# Varying a minibinder against the PH domain of Rho guanine nucleotide exchange factor 28

The target was the PH domain of rat Rho guanine nucleotide exchange factor 28.

Target sequence: ALLHDGLVYWKTATGRFKDILALLLTDVLLFLQEKDQKYIFAAVDQKPSVISLQKLIAREVANEERGMFLISASSAGPEMYEIHTSSKEERNNWMRRIQQAVE

Starting minibinder sequence: SEERYRRNLAKVMEILLKYMKSFGVKATEEEREELVNMIANSDSEEEIRRAIDKAVEIFKRKYGDRSEEGIREFEEIAEEVYEYAVERLRER

The predicted pose of the binder on its target:
Amino acid sequence: ALLHDGLVYWKTATGRFKDILALLLTDVLLFLQEKDQKYIFAAVDQKPSVISLQKLIAREVANEERGMFLISASSAGPEMYEIHTSSKEERNNWMRRIQQAVE
Amino acid sequence: SEERYRRNLAKVMEILLKYMKSFGVKATEEEREELVNMIANSDSEEEIRRAIDKAVEIFKRKYGDRSEEGIREFEEIAEEVYEYAVERLRER
Repeated sequence: ALLHDGLVYWKTATGRFKDILALLLTDVLLFLQEKDQKYIFAAVDQKPSVISLQKLIAREVANEERGMFLISASSAGPEMYEIHTSSKEERNNWMRRIQQAVE
Repeated sequence: SEERYRRNLAKVMEILLKYMKSFGVKATEEEREELVNMIANSDSEEEIRRAIDKAVEIFKRKYGDRSEEGIREFEEIAEEVYEYAVERLRER
């Protein structure tokens, strides 16, 4: 089931932001990009765009009120994502919803 | 596989060091190499703990007394990262 969705900004290794449609489902968080008027799985920094919610850590980015770190544990290995939102309130809402879905 | 396990532990330390950088604390290349090698060659919860604790020691030394909350926050993520690493050990 779709629990929440919205536009977020994935900060790349070079510091640039990619526009991402994030979909929070019951057991995964999906990151999609728009290409040719279609949504495809995001291809950023060679990191998975299907993120298991099992043991997913969400933490604030120090001194960045619109930013959160997501630290995933998967069979392919741990990954860290820096995700920003358009406002502090949206960041807090995303963190809350992710933490609720992880339990 | 053994290679995957060690690569995953190396990634865990790299993640912790990136988080450290977000606090304005940057490990030297020598420190990074030592920490990554230490955790990647760990075969027990105790060895993993030592590697994570060393990263925390480096953070505290360089971060100083800037913020008690910052130290606490870093320590919390270090503990979560430790648990992630132990799970890799258990799934080995």

All structures and binding outcomes here were computed, not measured, with each verdict resting on how favorable a modelled interface looked.

## Trial 1: I15T/Y84M/E87Y

In the binder's first helix, Ile15 lay against target Ile71, Pro78 and Met80. In its fourth helix, Tyr84 touched target Lys55, Ile57, Ile71 and Ala73 and hydrogen-bonded to the target backbone, while Glu87 formed a salt bridge with Lys55. They became threonine, methionine and tyrosine, respectively.

In silico, affinity declined relative to the starting design, which remained the incumbent. No reliable bound structure emerged. Hydrophobic bulk, hydrogen bonding and charge had all changed together, so the loss could not be assigned to one mutation.

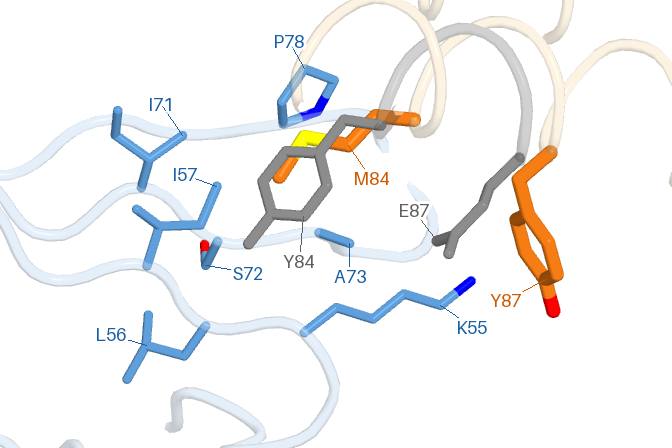
Y84M and E87Y near target Lys55, Ile57 and Ile71, with old side chains in gray, new ones in orange and target residues in blue. Each close-up shows one of several predicted models, with close polar atoms joined by dashes; the text counts only contacts that most of the models share.

## Trial 2: I15L

Binder Ile15, nestled among target Ile71, Pro78 and Met80, was changed to its isomer, leucine.

The variant's predicted affinity was lower than the incumbent's, and its position on the target was uncertain. Leucine is similarly hydrophobic but branches one carbon farther from the backbone, which suggested that this patch was sensitive to shape as well as greasiness.

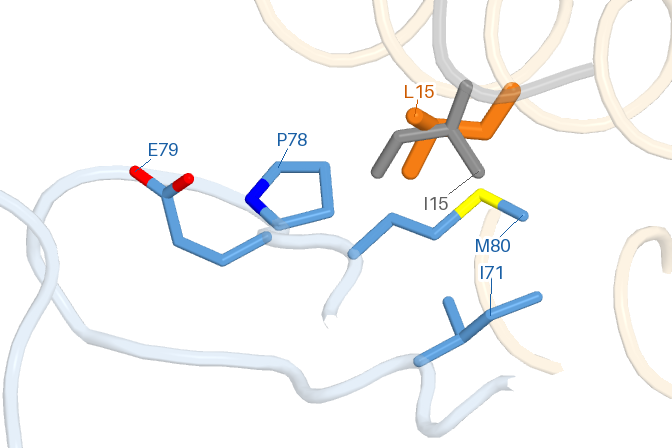
I15L beside target Ile71, Pro78 and Met80.

## Trial 3: I15K

The same binder isoleucine became lysine, putting a long, charged side chain opposite target Ile71, Pro78 and Met80.

Following I15K, the target was predicted to be bound far worse than by the incumbent. There was no dependable complex to inspect, but a likely cost was stripping water from a charged amine to place it among nonpolar side chains.

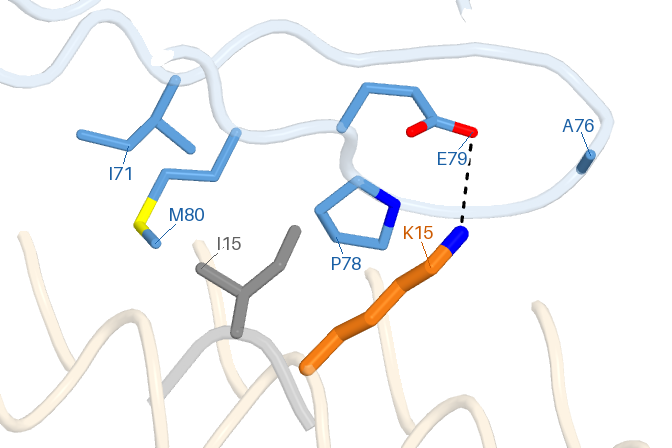
I15K with target Ile71, Pro78, Glu79 and Met80.

## Trial 4: Y19F

Binder Tyr19, a helical turn beyond Ile15, rested on target Phe69 and Met80. Phenylalanine kept its ring and removed its hydroxyl.

This variant would be expected to bind more weakly than the incumbent, and it could not be placed on the target with confidence. Tyr19 had shown no hydrogen bond to the target, so its contacts did not explain the loss.

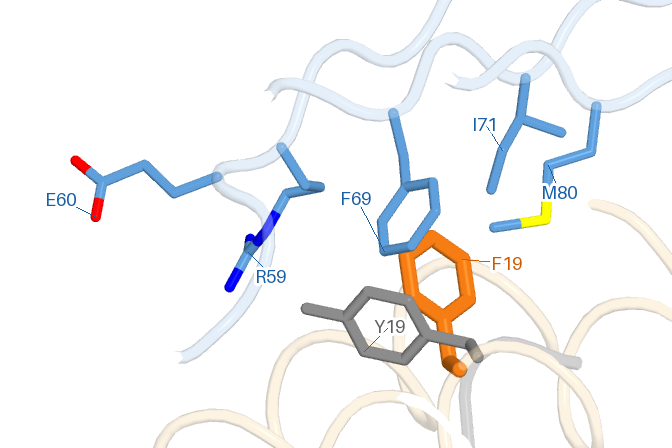
Y19F near target Arg59, Phe69 and Met80.

## Trial 5: I15L/Y19F/E76R

I15L and Y19F, both facing the hydrophobic surface around target Met80, were combined with arginine in place of binder Glu76, a salt-bridge partner of target Arg59.

Computed affinity fell steeply relative to the incumbent, leaving no trustworthy binding geometry. The first two mutations had each been unfavorable alone, and their costs may have accumulated. Repulsion between the new arginine and target Arg59 could have added to them.

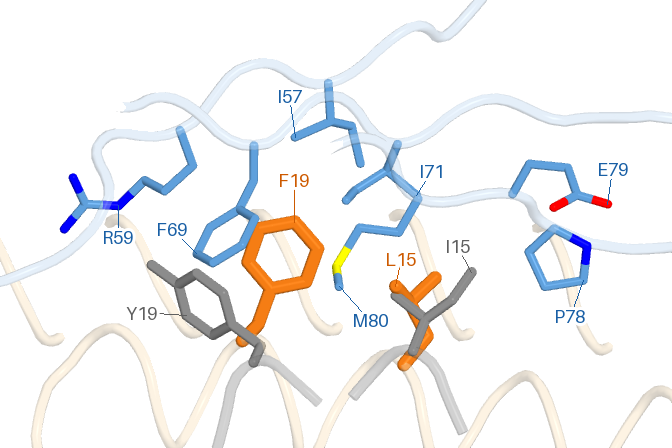
I15L and Y19F against target Phe69, Ile71, Pro78 and Met80.

## Trial 6: K11H/S22Y/F23Y

Binder Lys11, which touched target Pro78 and paired with Glu79, became histidine. Binder Ser22 and Phe23, in contact with target Phe69 and Ala62 respectively, both became tyrosine.

Affinity appeared lower than the incumbent's in the prediction, and the bound arrangement was unresolved. A mostly neutral histidine would probably give up the salt bridge, and the tyrosines might have crowded the interface, but these effects were not separated.

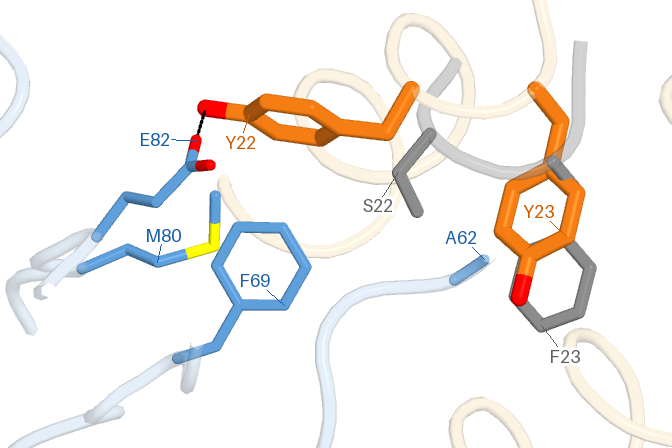
S22Y and F23Y near target Ala62 and Phe69.

## Trial 7: S22F

Binder Ser22 alone was replaced, offering a phenylalanine to its neighbor across the interface, target Phe69.

With S22F, the target was predicted to be held less well than by the incumbent. No convincing complex formed in the model. Aromatic rings can pair favorably when they have room, and the space occupied by serine may have been too tight for one.

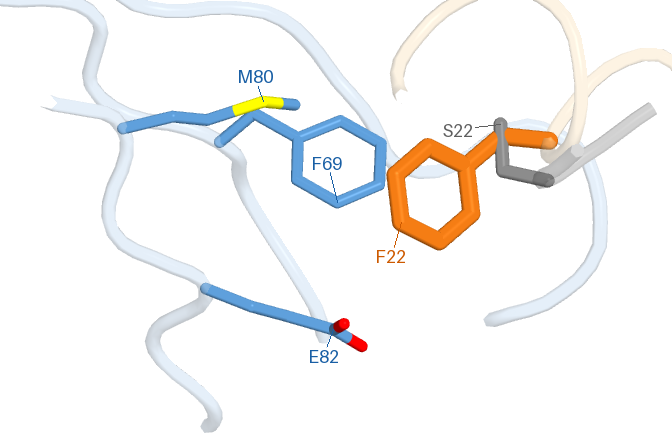
S22F beside target Phe69, Met80 and Glu82.

## Trial 8: I77L

In the binder's fourth helix, Ile77 leaned on target Ile71. It was changed to leucine.

One would expect this variant to bind far more tightly than the starting design, and it became the incumbent. Leu77 reached both Ile57 and Ile71 on the target's strands. Elsewhere, binder Glu87 lost its close packing with target Lys55 but kept the salt bridge.

Moving the branch point probably fitted the side chain better to this hydrophobic surface, and leucine's greater preference for helices may have helped. The same swap had been unfavorable at position 15, a reminder that the choice between isomers depends on their surroundings.

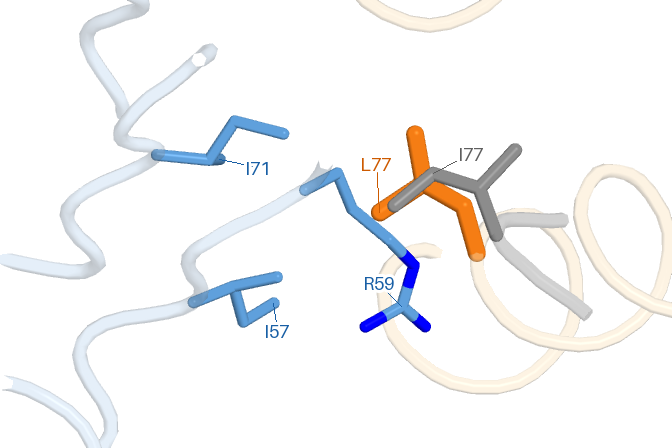
I77L with target Ile57, Arg59 and Ile71.

## Trial 9: N8D/S22A/F23Y

With Leu77 carried forward, binder Asn8, Ser22 and Phe23 became aspartate, alanine and tyrosine. They had touched target Pro78, Phe69 and Ala62, respectively.

In silico, affinity dropped sharply from the incumbent's. Each new residue kept its predecessor's partner, so the contacts offered no explanation. A charge beside proline or a hydroxyl beside alanine might have been costly, as might losing the serine hydroxyl.

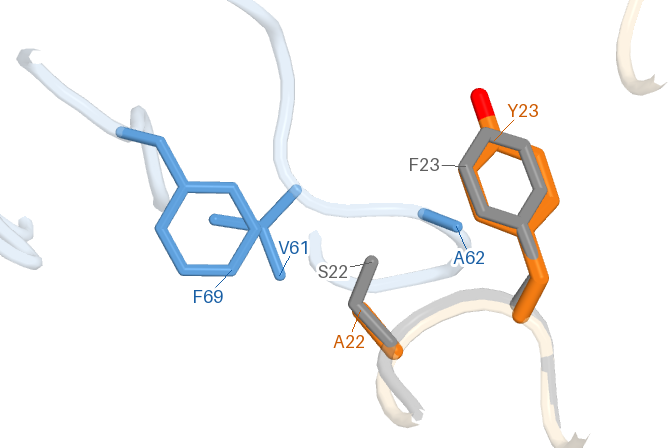
S22A and F23Y near target Val61, Ala62 and Phe69.

## Trial 10: K18R

Binder Lys18 lay against target Met80, close to the like charge of target Lys47. It became arginine.

Predicted affinity was higher than the incumbent's, and K18R was kept alongside I77L. Arg18 still touched Met80, added contact with target Phe69 and formed a salt bridge with target Glu82. Its longer reach and flat, charged tip plausibly suited this mix of nonpolar and acidic neighbors, despite the positive charge of the target's own Lys11 nearby.

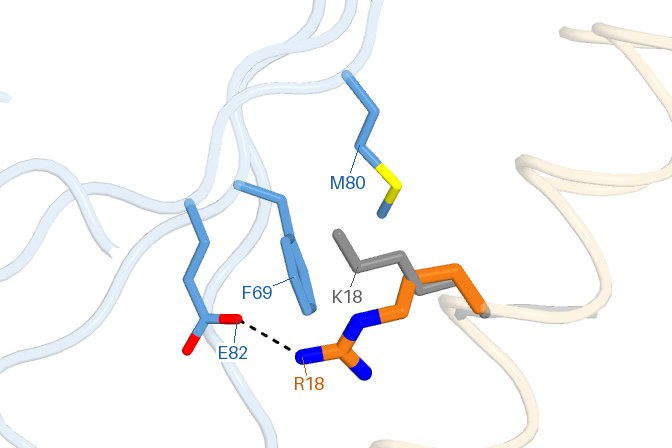
K18R beside target Phe69, Met80 and Glu82.

## Trial 11: L77W

Binder Leu77, spanning target Ile57 and Ile71, was enlarged to tryptophan.

After this mutation, the target was predicted to be bound much more poorly than by the incumbent, with no well-defined placement of the binder. The broad, rigid indole was probably too large for a site that leucine had fitted, however hydrophobic the surroundings.

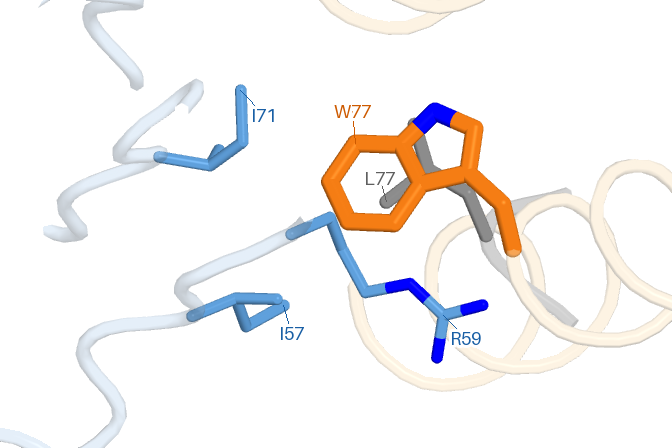
L77W with target Ile57, Arg59 and Ile71.

## Trial 12: V81L/E87D/R88I

Binder Val81 and Arg88, neither in consistent contact with the target, became leucine and isoleucine. Binder Glu87, paired with target Lys55, was shortened to aspartate.

The variant would be expected to bind more tightly than the incumbent, and all three mutations were carried forward. Leu81 just grazed target Ile71, Asp87 preserved the salt bridge, and Ile88 settled against target Pro78.

Binder Tyr84 also regained contacts seen in the starting design, touching target Ile57 and hydrogen-bonding to the backbone of Lys55 and Ile71, while binder Tyr19 lost touch with target Met80. A broader hydrophobic face may have seated the fourth helix better, though no single mutation could be credited.

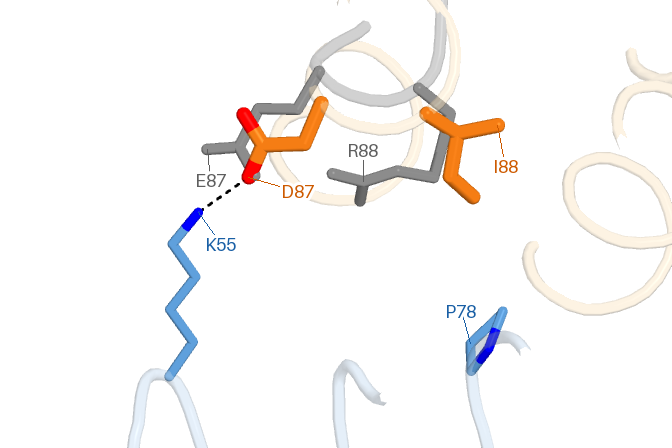
E87D and R88I near target Lys55 and Pro78.

## Trial 13: K11L/R18M/Y19Q

Binder Lys11 and Arg18, salt-bridged to target Glu79 and Glu82 respectively, became leucine and methionine. Binder Tyr19, now lying against target Arg59 and Phe69, became glutamine.

Modelled affinity fell far below the incumbent's, and the complex was too uncertain to read. Removing both positive charges and an aromatic ring likely deprived the first helix of electrostatic attraction and packing at once.

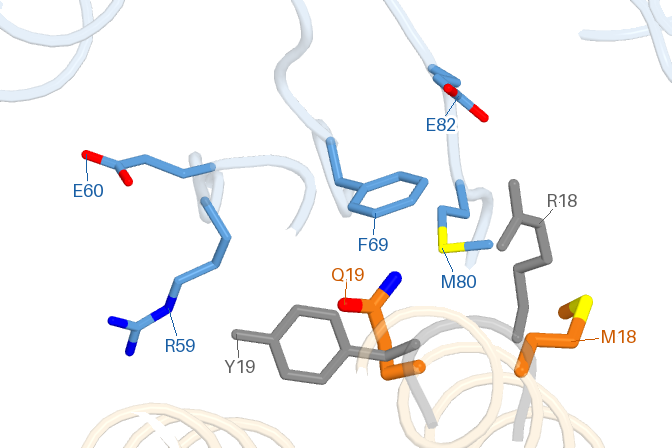
R18M and Y19Q among target Arg59, Phe69, Met80 and Glu82.

## Trial 14: N8D/R72E/Y84M

Binder Asn8, beside target Pro78, became aspartate, and binder Arg72, which had no regular target partner, became glutamate. Methionine replaced binder Tyr84, which touched target Ile57, Ile71, Ser72 and Ala73 and hydrogen-bonded to the target backbone.

Predicted affinity seemed about the same as that of the incumbent, which stayed. Asp8 still met Pro78, and Glu72 remained unengaged. Met84 lacked the hydrogen bonds but touched target Ala73 and Pro78, and binder Val12 also reached Pro78. The new packing may have offset what was lost.

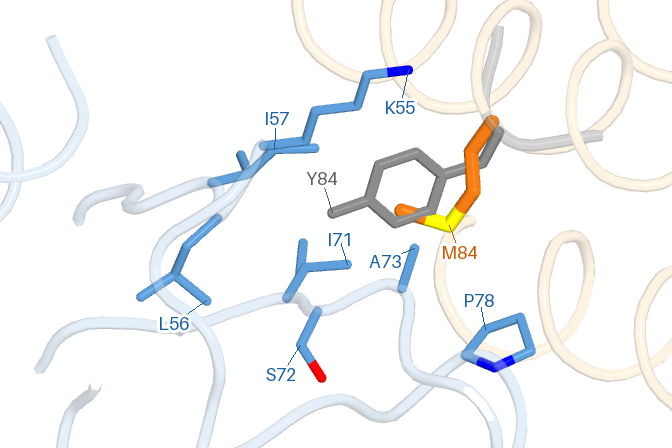
Y84M with target Ile57, Ile71, Ala73 and Pro78.

## Trial 15: R4G

Binder Arg4, which only brushed target Ser75, was reduced to glycine.

Following R4G, the target was predicted to be bound about as well as by the incumbent, and the mutation was not kept. Gly4 made no lasting contact, suggesting that the arginine's glancing encounter with this loop had contributed little.

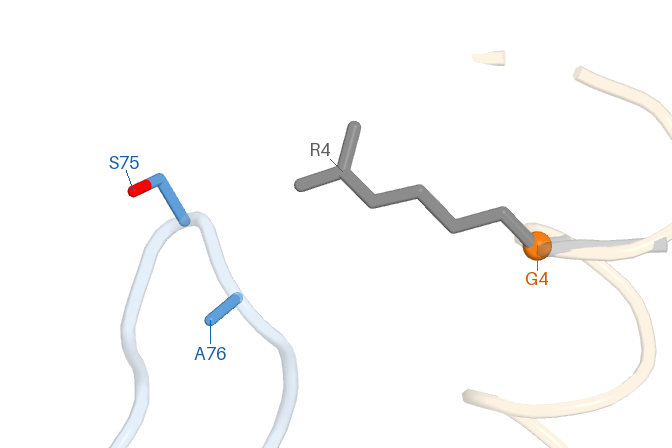
R4G near target Ser75 and Ala76.

## Trial 16: I88F

Binder Ile88, resting on target Pro78, became phenylalanine.

One would expect roughly equal binding from this variant and the incumbent, so Ile88 stayed. Phe88 touched target Gly77 as well as Pro78. Binder Lys11 gained a hydrogen bond to the backbone of Pro78, while binder Tyr84 lost its bond to target Ala73. The loop apparently accommodated either hydrophobic side chain, with gains and losses perhaps cancelling.

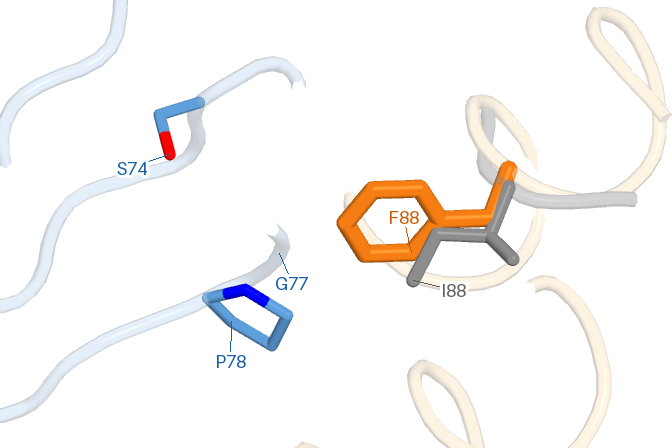
I88F beside target Gly77 and Pro78.

## Trial 17: R18I/Y19F/D87N

Binder Arg18, which contacted target Phe69, Met80 and Glu82, became isoleucine. Binder Tyr19, against target Arg59 and Phe69, became phenylalanine, and binder Asp87, paired with target Lys55, became asparagine.

In silico, affinity declined relative to the incumbent. Ile18 retained only Met80, Phe19 kept the tyrosine's partners, and Asn87 scarcely reached Lys55. Binder Tyr84 also lost its hydrogen bond to target Ala73. The missing salt bridges were a plausible cause, although Y19F had been unfavorable by itself in the starting design.

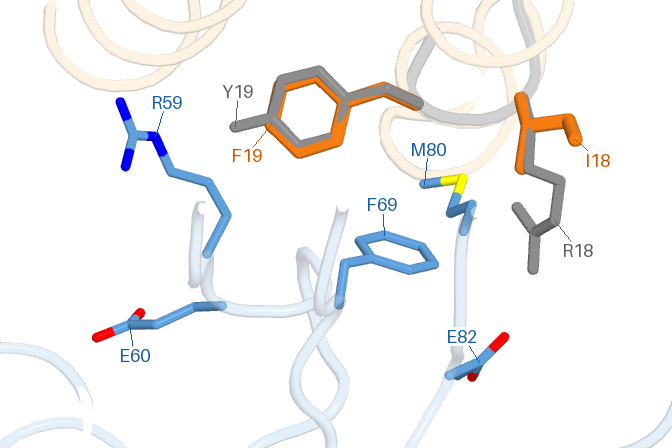
R18I and Y19F near target Arg59, Phe69, Met80 and Glu82.

## Trial 18: Y84L

Leucine replaced binder Tyr84, whose contacts included hydrogen bonds to the backbone of target Lys55, Ile71 and Ala73.

Computed affinity appeared level with that of the incumbent, which was retained. Like methionine before it, Leu84 touched target Ala73 and Pro78, and binder Val12 gained contact with Pro78. Binder Tyr19 lost contact with target Arg59. In this background, nonpolar packing against the loop seemed able to stand in for tyrosine's interactions.

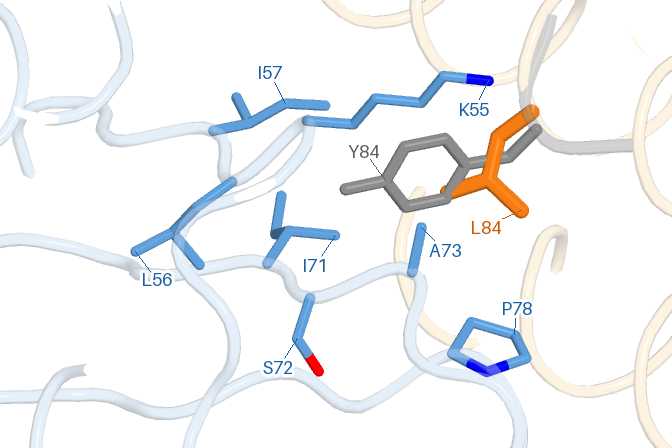
Y84L with target Ile57, Ile71, Ala73 and Pro78.

## Trial 19: R4L

Binder Arg4, in marginal contact with target Ser75, became leucine.

With R4L, the target was predicted to be held about as well as before, leaving the incumbent in place. Leu4 found no stable partner, probably because this position lay too far toward the rim for a hydrophobic side chain to help.

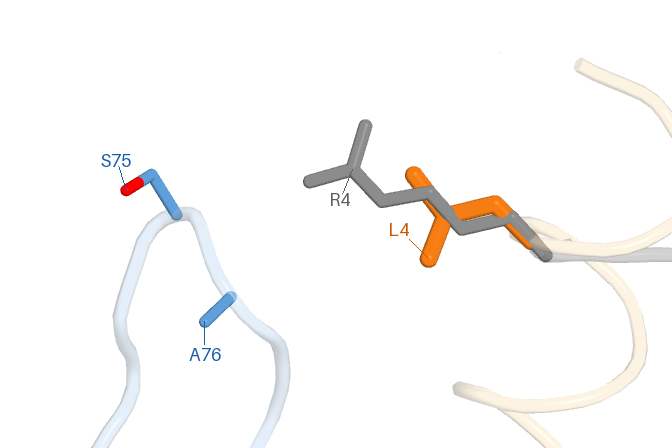
R4L near target Ser75 and Ala76.

## What the predictions favored

The best design overall came from trial 12. It carried K18R/I77L/V81L/E87D/R88I and was predicted to bind far better than the starting design, with a confidently modelled interface.

Final sequence: SEERYRRNLAKVMEILLRYMKSFGVKATEEEREELVNMIANSDSEEEIRRAIDKAVEIFKRKYGDRSEEGIREFEELAEELYEYAVDILRER

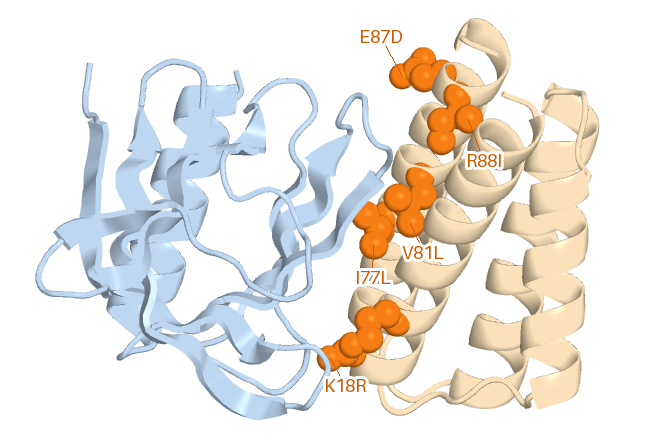
The final complex, with the target in pale blue, the binder in pale orange and side chains that differ from the start as orange spheres.

The predictions favored two binder helices fitted closely over target Ile57, Phe69, Ile71, Pro78 and Met80. At the center, shape mattered: isoleucine was preferred at binder position 15 and leucine at 77, the single mutation with the largest predicted gain. Tyrosine did better than phenylalanine at 19, and no variant that replaced Ser22 matched its incumbent.

Around that core, the favored design paired opposite charges. Arginine at binder position 18, reaching target Glu82, had the most direct support. Binder Lys11, Glu80 and Asp87 met target Glu79, Arg59 and Lys55, respectively, though none was tested alone. Leu81 and Ile88 were favored as a group with Asp87.

Other binder positions were more forgiving. In the best design, position 84 accepted leucine, or methionine alongside other mutations, position 88 accepted phenylalanine, and position 4 was indifferent to the changes tried. The predictions argued against charge at position 15, bulky rings at 22 or 77, loss of the Tyr19 hydroxyl, and combinations that removed the salt bridges flanking the hydrophobic core.